Interviewer: The binder covers a patch of loop, strand and helix on its target, where acidic side chains lie among tyrosines, a lysine and a leucine. The target is a DUF3846 domain-containing protein from Prevotella sp., and the design is a 90-residue minibinder.

The target sequence is: MATYINTSGLELDVFPNNGEKFTLKELQKLVDGYIERIAMPNGQAMYINEEGKLNDLPWNSKATTILKLHGLIPNDYIVGDVVILSNEEED

The starting design is: DRRRERRLRRLFDEAKRLYEKYIDELERSDVDPRKLNLLQYIFKVLERHADRIFDHRDELDEDERRDLARRSEKFLRAFFKVLEELLRSR

Modelled complex:
């Protein structure tokens, strides 16, 4: 199970179609584009839109806050929709 | 194709040269911090793309290579544009 977070603050539980691991295409659909991976503690990763800043996607306040609370992006920010998943569900 | 990849290598090399030349100065300047962040992000993506295109080529099929090359050209154009804007605003 992974957590999808859009730029309006909506959080949804999402599941891989095969019940085990998310495919590249599933992750790309969730972020609506090509993916960039950000490693997180506790065996997790956040996936974001690789082109989000180029395309001026809106800031994702929840995603930004999550990463800042882990000390990962002290002077940066996250844009676009994101998905957070465990490394066990990564292909 | 190989011709497109050789052109990309030249552009990646030029982007790297310019980034290394100017990044320390730009970090000390009063330039727009969001635009500087964008430049730094673009360069990070370019490094990852170059690694995939040139050092991990066999992990991609032909369609994936073509798509990655197209995306890299987009990031290269953005890199040179953003860098020029930052340098002009120093």
């Amino acid at each position: 199970m992974a957590t999808y977070i859009n730029t309006s603050g909506l959080e949804l539980d999402v599941f891989p179609n095969n019940g085990e691991k998310f495919t590249l295409k599933e992750l790309q659909k969730l972020v609506d584009g090509y993916i960039e991976r950000i490693a997180m503690p506790n065996g997790q990763a956040m996936y974001i839109n690789e082109e989000g800043k180029l395309n001026d996607l809106p800031w994702n306040s929840k995603a930004t806050t999550i990463l800042k609370l882990h000390g990962l992006i002290p002077n940066d920010y996250i844009v676009g929709d994101v998905v957070i998943l465990s490394n066990e569900e990564e292909d | 194709d190989r011709r497109r990849e050789r052109r990309l290598r030249r552009l990646f090399d030029e982007a790297k040269r310019l980034y290394e030349k100017y990044i320390d100065e730009l970090e000390r300047s009063d330039v727009d911090p969001r635009k500087l962040n964008l430049l730094q992000y673009i360069f990070k993506v370019l490094e990852r793309h170059a690694d995939r295109i040139f050092d991990h080529r066999d992990e991609l099929d032909e369609d994936e290579r073509r798509d990655l090359a197209r995306r890299s050209e987009k990031f290269l154009r953005a890199f040179f544009k953003v860098l020029e804007e930052l340098l002009r605003s120093r």

How do they meet?

Designer: The binder's second helix runs past target Glu36, Glu50 and Lys53, while its third faces target Tyr34, Glu50, Glu51 and Leu54. Every structure and binding effect we discuss is computed, not measured. Each mutant is made from the best design so far, the incumbent, and compared with it.

Interviewer: Binder Arg2, in the first helix, makes no lasting contact with the target. Does arginine 2 to serine weaken binding?

Designer: No, predicted binding looks unaffected. Serine doesn't engage the target either, which probably explains it. Binder Ala78 loses touch with target Leu54 at no apparent cost. The starting design remains the incumbent.

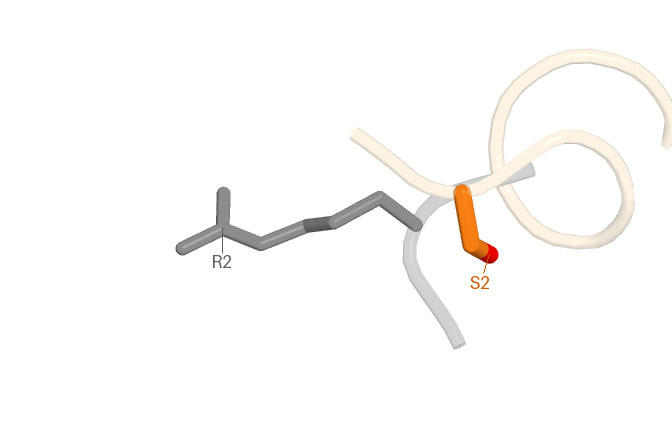
Arginine 2 to serine, with the old side chain gray and the new one orange; target residues, blue in close-ups, are too distant to appear here. The close-ups each come from a single predicted structure, whose polar contacts are dashed; some don't hold up in repeat predictions, and the text doesn't count them.

Interviewer: In the third helix, binder Phe75 rests against target Glu50, Glu51 and Leu54. How does the phenylalanine 75 to leucine mutant compare with the incumbent?

Designer: It is predicted to bind far more weakly, and no reliable bound arrangement emerges. Leucine is still hydrophobic, so the missing ingredient may be the ring's broad, flat face.

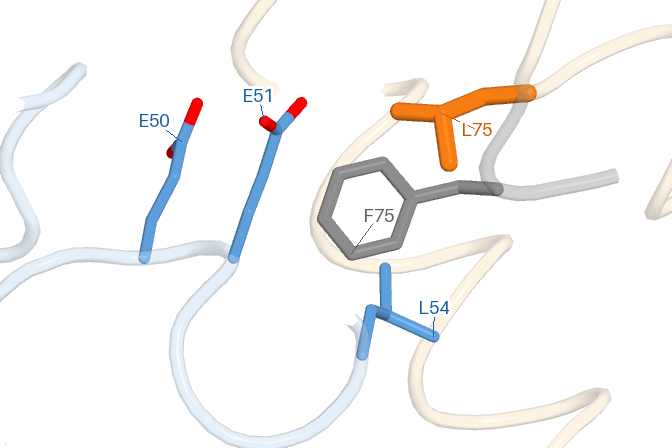
Phenylalanine 75 to leucine, with target Glu50, Glu51 and Leu54.

Interviewer: Next door, binder Lys74 lies along target Glu51 and Leu54, forming a salt bridge with the glutamate. Is the lysine 74 to valine mutant going to bind worse?

Designer: Yes, worse, by the prediction. Valine keeps no consistent contact, and binder Ala78 comes away from target Leu54. A short, uncharged side chain presumably can neither reach this surface nor pair with its acid.

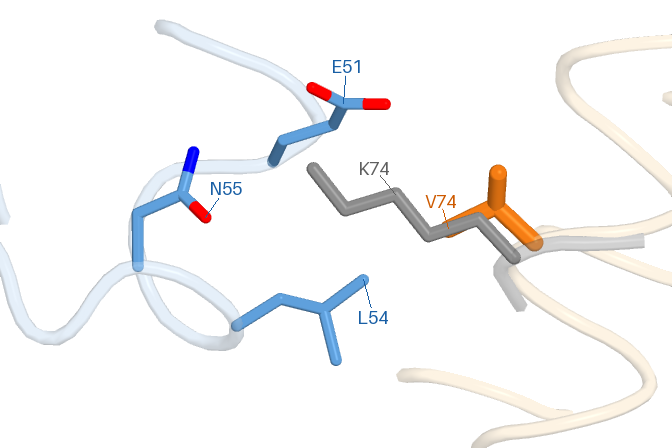
Lysine 74 to valine, with target Glu51, Leu54 and Asn55.

Interviewer: Binder Leu38, in the second helix, leans on target Lys53. Would you keep the leucine 38 to glutamate mutant or drop it?

Designer: Drop it; predicted binding suffers badly, and the binder's placement becomes uncertain. An acid beside a lysine sounds attractive, but much of lysine is hydrocarbon, and that may be the part this position needs to cover.

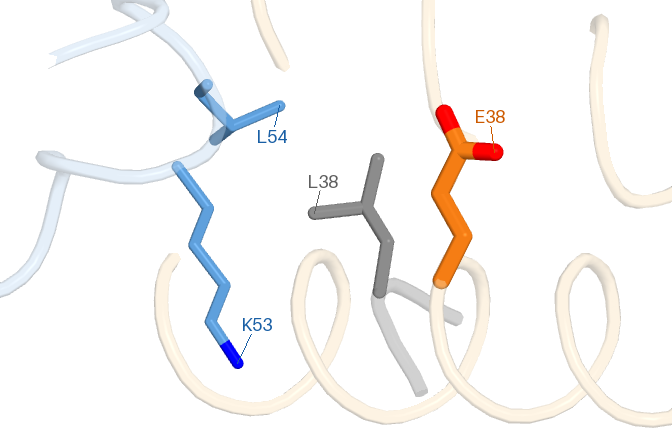
Leucine 38 to glutamate, with target Lys53 and Leu54.

Interviewer: A turn along, binder Tyr41 touches target Lys53 and hydrogen-bonds to the backbone of target Glu50. Does tyrosine 41 to proline hurt binding?

Designer: Yes, it hurts modelled binding severely, leaving no dependable complex. Proline lacks the backbone amide hydrogen that a helix uses, so it probably distorts the second helix where it meets the target.

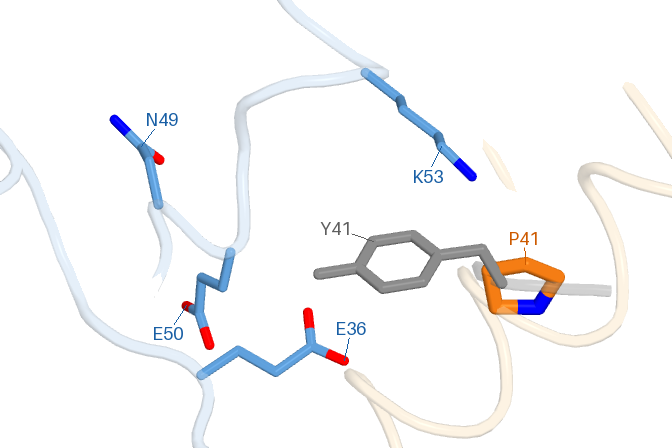
Tyrosine 41 to proline, with target Glu36, Asn49, Glu50 and Lys53.

Interviewer: Back to binder Lys74, which pairs with target Glu51 and touches Leu54. Would lysine 74 to histidine help or hurt the interaction?

Designer: Hurt, the prediction says. Histidine still meets target Leu54 but loses Glu51. It is mostly uncharged at neutral pH, so both this result and the valine one suggest that the salt bridge matters.

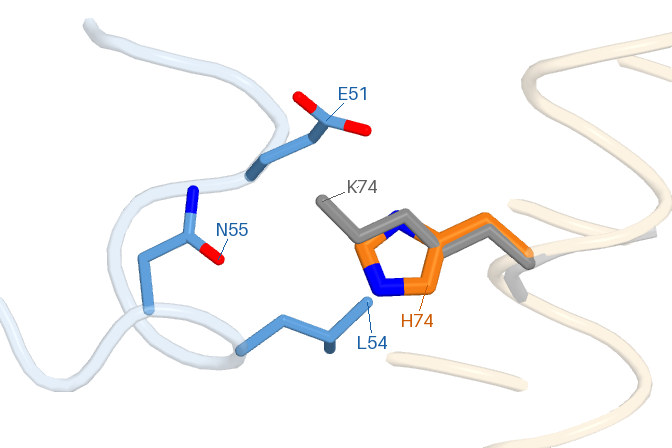
Lysine 74 to histidine, with target Glu51, Leu54 and Asn55.

Interviewer: Binder Phe75 still covers target Glu50, Glu51 and Leu54. Does phenylalanine 75 to isoleucine weaken binding?

Designer: Yes, it is predicted to weaken it greatly. As with leucine, the binder cannot be placed with any certainty. A smaller, branched hydrocarbon seems unable to fill the space the ring occupies.

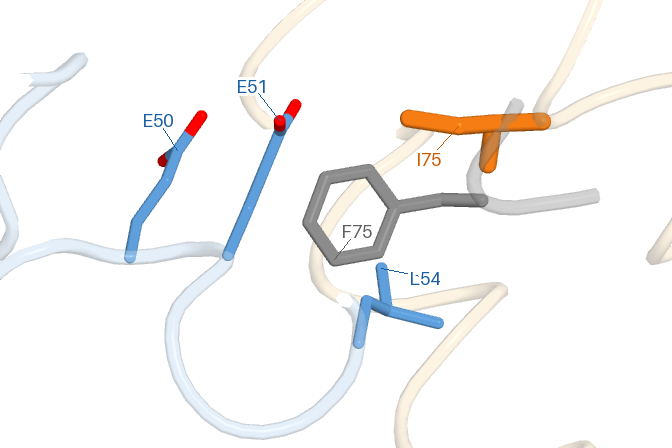
Phenylalanine 75 to isoleucine, with target Glu50, Glu51 and Leu54.

Interviewer: Binder Lys44, in the second helix, forms a salt bridge with target Glu36. Describe how the lysine 44 to proline mutant binds compared with the incumbent.

Designer: Much more weakly, as computed, with no trustworthy arrangement to inspect. Proline removes the charge and probably bends the helix, and this mutant alone cannot separate those effects.

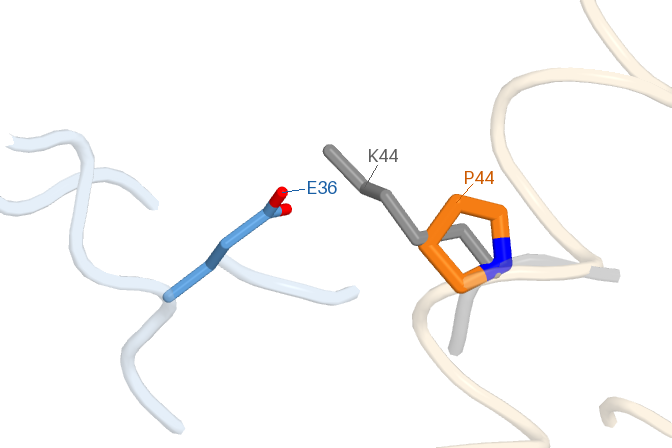
Lysine 44 to proline, with target Glu36.

Interviewer: In the third helix, binder Asp67 sits against target Tyr34 and hydrogen-bonds to it. Is the aspartate 67 to asparagine mutant going to bind worse?

Designer: No, it is predicted to bind better, and it becomes the incumbent. Asparagine makes the same contacts, so they don't explain the gain. One possibility is that shedding a negative charge, while keeping the shape, eases repulsion from this acidic surface.

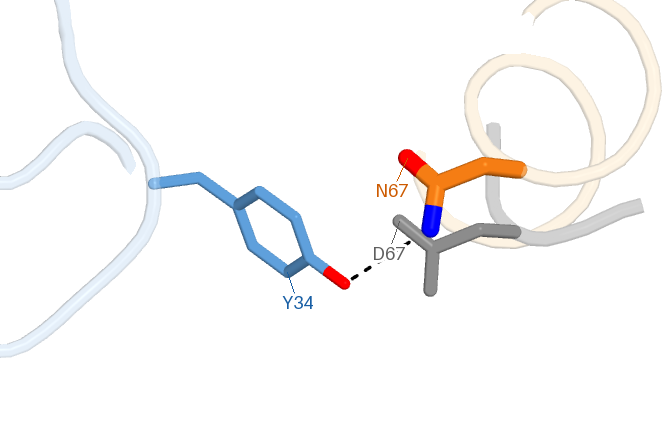
Aspartate 67 to asparagine, with target Tyr34.

Interviewer: In this incumbent, binder Lys44 only grazes target Glu36. Would you keep or drop the lysine 44 to tyrosine mutant?

Designer: Keep it; predicted binding improves, so Tyr44 joins Asn67 in the incumbent. The tyrosine lies against target Glu36 and hydrogen-bonds to it, although binder Arg34 loses contact with target Trp59. A stiffer side chain with a polar tip probably holds the glutamate more steadily than the flexible lysine does.

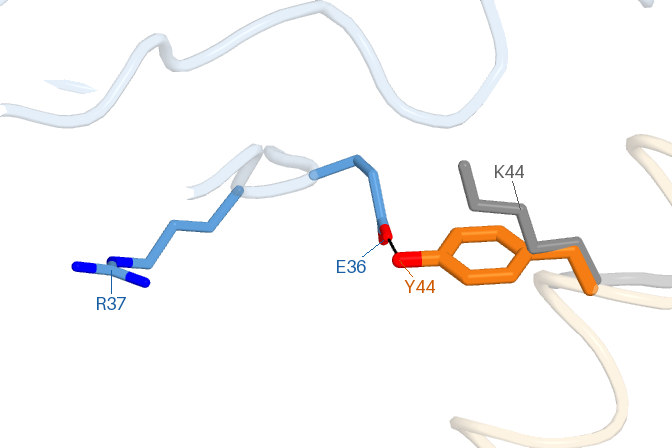
Lysine 44 to tyrosine, with target Glu36 and Arg37.

Interviewer: Binder Arg71, in the third helix, lies against target Tyr34 and forms a salt bridge with target Glu50. Does arginine 71 to tyrosine hurt binding?

Designer: Yes, the predicted damage is large, and no convincing complex remains. Arginine likely suits this spot because it can flank a ring while presenting a positive charge to an acid. Tyrosine cannot supply that charge.

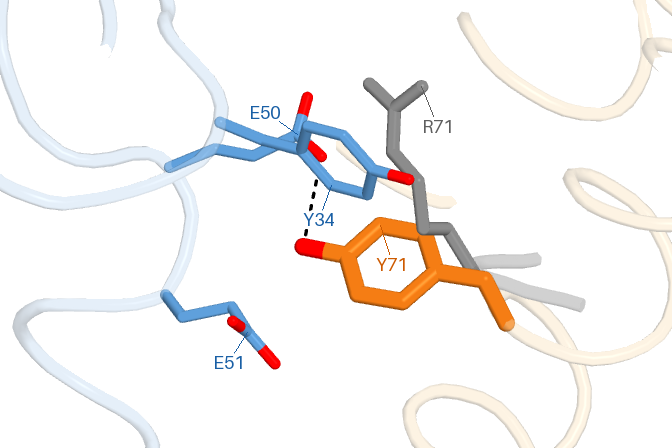
Arginine 71 to tyrosine, with target Tyr34, Glu50 and Glu51.

Interviewer: Binder Asn67 touches target Tyr34 and shares a hydrogen bond with it. Would asparagine 67 to tyrosine help or hurt?

Designer: It is expected to hurt a great deal. The new ring still touches target Tyr34, but the hydrogen bond goes. Binder Arg71 gains contact and a salt bridge with target Glu51, without rescuing the mutant. I infer that position 67 needs a compact polar group.

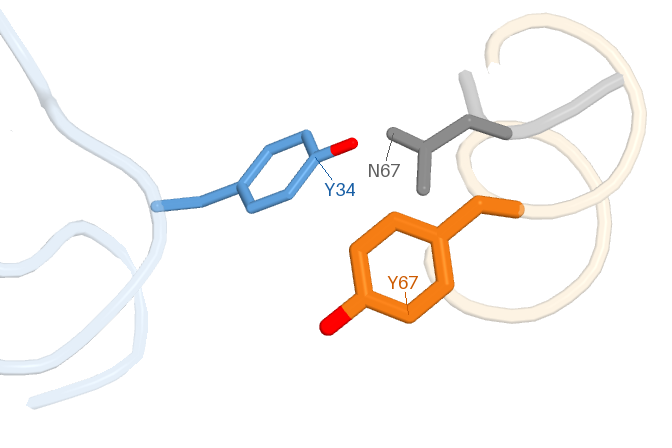
Asparagine 67 to tyrosine, with target Tyr34.

Interviewer: In the second helix, binder Arg48 makes a salt bridge with target Glu36. Does arginine 48 to histidine weaken binding?

Designer: No, computed binding is about the same. Histidine hydrogen-bonds to that glutamate instead, which may be an adequate substitute for the charge pair. The incumbent keeps Arg48.

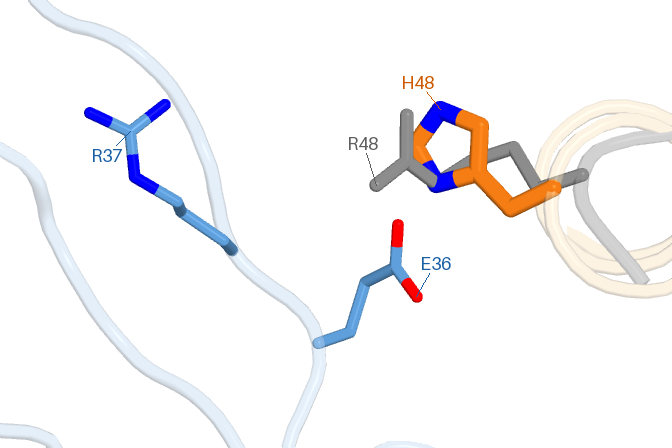
Arginine 48 to histidine, with target Glu36 and Arg37.

Interviewer: Binder Tyr41 still meets target Lys53 and bonds to the backbone of target Glu50. How does the tyrosine 41 to phenylalanine mutant bind relative to the incumbent?

Designer: Far more weakly, in the prediction. The ring stays against target Lys53, but the hydrogen bond disappears with the hydroxyl. A wholly nonpolar ring may sit poorly beside the target's polar backbone.

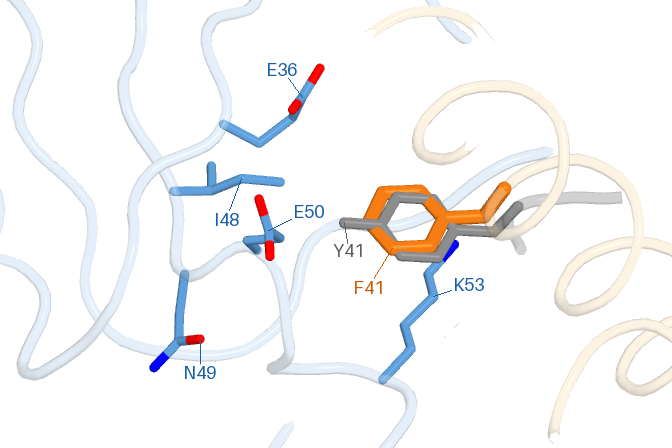
Tyrosine 41 to phenylalanine, with target residues including Glu36, Glu50 and Lys53.

Interviewer: Take that same binder Tyr41, with its links to target Glu50 and Lys53. Is the tyrosine 41 to asparagine mutant going to bind worse?

Designer: No, better, as modelled, and the incumbent now carries Asn41, Tyr44 and Asn67. Asparagine touches target Lys53 but also lacks the backbone hydrogen bond, so that bond cannot be essential. Binder Ile42 leaves target Leu54 too, and target Glu36 loses its hydrogen bond with binder Tyr44 and its salt bridge with binder Arg48. The contacts don't account for the improvement. Polarity, which tyrosine and asparagine offer and phenylalanine and proline lack, may be what matters here.

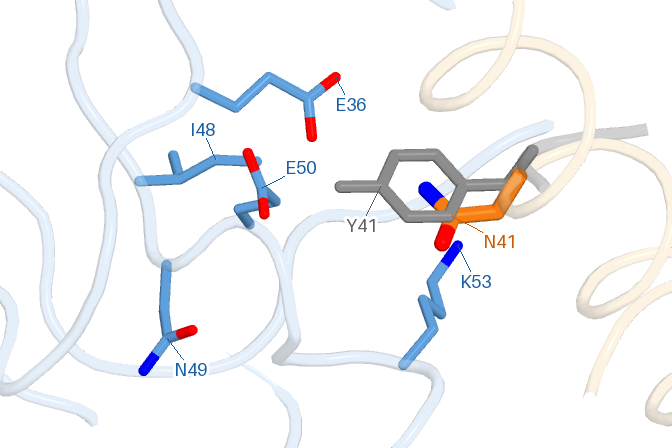
Tyrosine 41 to asparagine, with target residues including Glu36, Glu50 and Lys53.

Interviewer: Binder Asn67 remains nestled against target Tyr34, hydrogen bond intact. Would you keep the asparagine 67 to phenylalanine mutant or drop it?

Designer: Drop it; predicted binding falls sharply, and the binder finds no well-defined seat. Phenylalanine is bulky and its side chain cannot make that hydrogen bond. As with tyrosine, the result suggests a site suited to something small and polar.

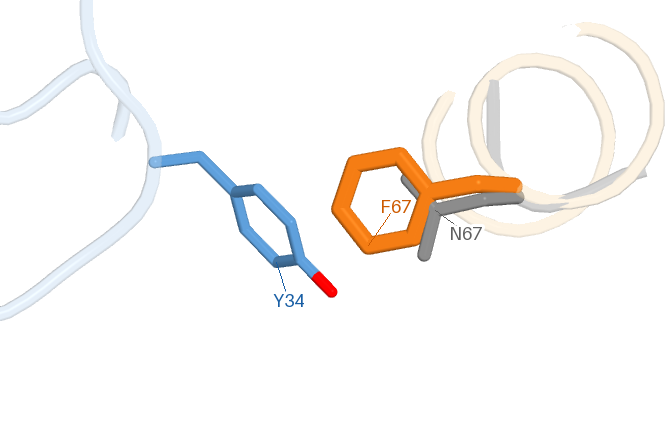
Asparagine 67 to phenylalanine, with the mutant laid onto the earlier design's pose beside target Tyr34.

Interviewer: Binder Leu38 still rests on target Lys53. Does leucine 38 to proline hurt binding?

Designer: Yes, it is predicted to hurt badly, and the bound geometry is unclear. Proline probably both gives up leucine's reach and disturbs the second helix, in keeping with the prolines at binder positions 41 and 44.

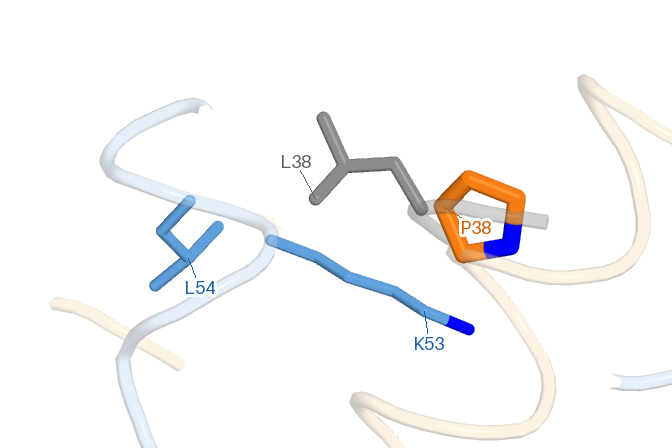
Leucine 38 to proline, with target Lys53 and Leu54.

Interviewer: At that same contact with target Lys53, would the binder mutation leucine 38 to tyrosine help or hurt?

Designer: Hurt, by a wide predicted margin. There is no credible complex from which to read contacts, but the ring may be too large. With glutamate and proline also faring poorly, the position seems to prefer a medium-sized, nonpolar residue that is comfortable in a helix.

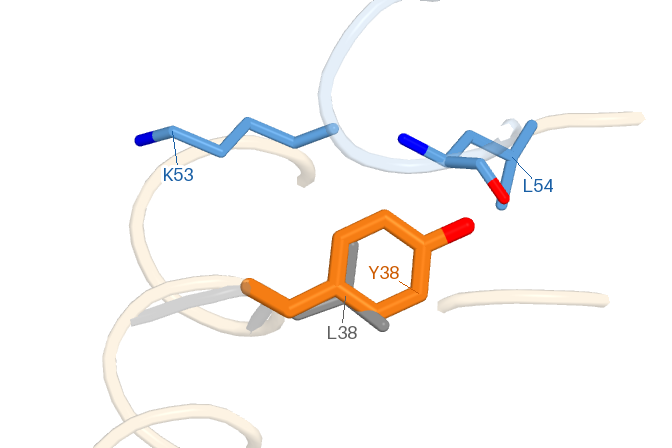
Leucine 38 to tyrosine, with the mutant laid onto the earlier design's pose beside target Lys53 and Leu54.

Interviewer: Binder Ala78, in the third helix, just brushes target Leu54. Does alanine 78 to valine weaken binding?

Designer: Yes, in the prediction it does. Despite its size, valine makes no persistent contact, and a hydrogen bond that the incumbent has between binder Arg70 and target Tyr34 is lost. Valine branches close to the backbone and suits helices less well than alanine, so it may shift how this helix sits.

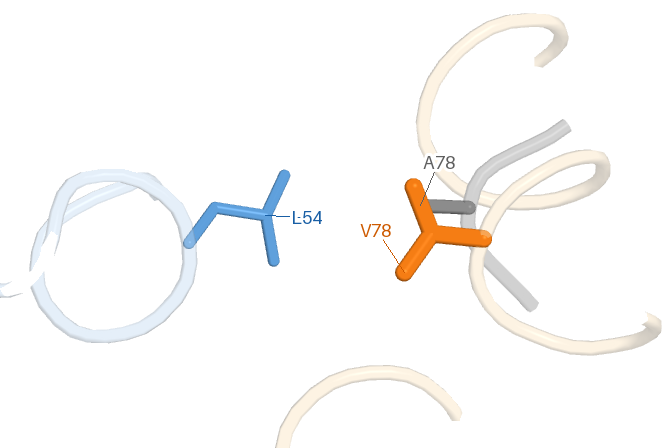
Alanine 78 to valine, with target Leu54.

Interviewer: Which design comes out best overall?

Designer: The incumbent, combining tyrosine 41 to asparagine, lysine 44 to tyrosine and aspartate 67 to asparagine. It is predicted to bind far better than the starting design, and its interface is modelled with confidence.

Its sequence is: DRRRERRLRRLFDEAKRLYEKYIDELERSDVDPRKLNLLQNIFYVLERHADRIFDHRDELDEDERRNLARRSEKFLRAFFKVLEELLRSR

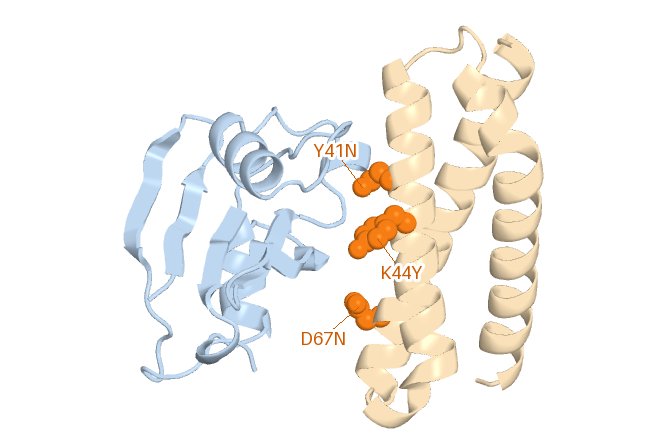
The whole final complex, with the target pale blue, the binder pale orange and the side chains that differ from the start as orange spheres.

Interviewer: So what does this target want from a binder?

Designer: On the binder's third helix, the predictions favor phenylalanine at 75, spread over target Glu50, Glu51 and Leu54, with long, positive side chains beside it: binder Arg71 for target Glu50, and binder Lys74 for target Glu51. Facing target Tyr34, they favor a small, neutral hydrogen-bonding residue, asparagine, at binder position 67. Alanine is preferred to valine at 78.

On the second helix, they favor leucine at 38 and asparagine at 41, both against target Lys53, and tyrosine at 44 against target Glu36. Binder position 48 accepts arginine or histidine, at least with tyrosine at 41. Binder Arg34, Asn37, Val45, His49 and Arg70 also contact the target in the final design, but no mutant tests them.

The predictions argue against proline in the second helix, aromatic rings at binder positions 38, 67 and 71, phenylalanine at 41, an acid at 38, branched aliphatic replacements at 75, and giving up the positive charge at 71 or 74.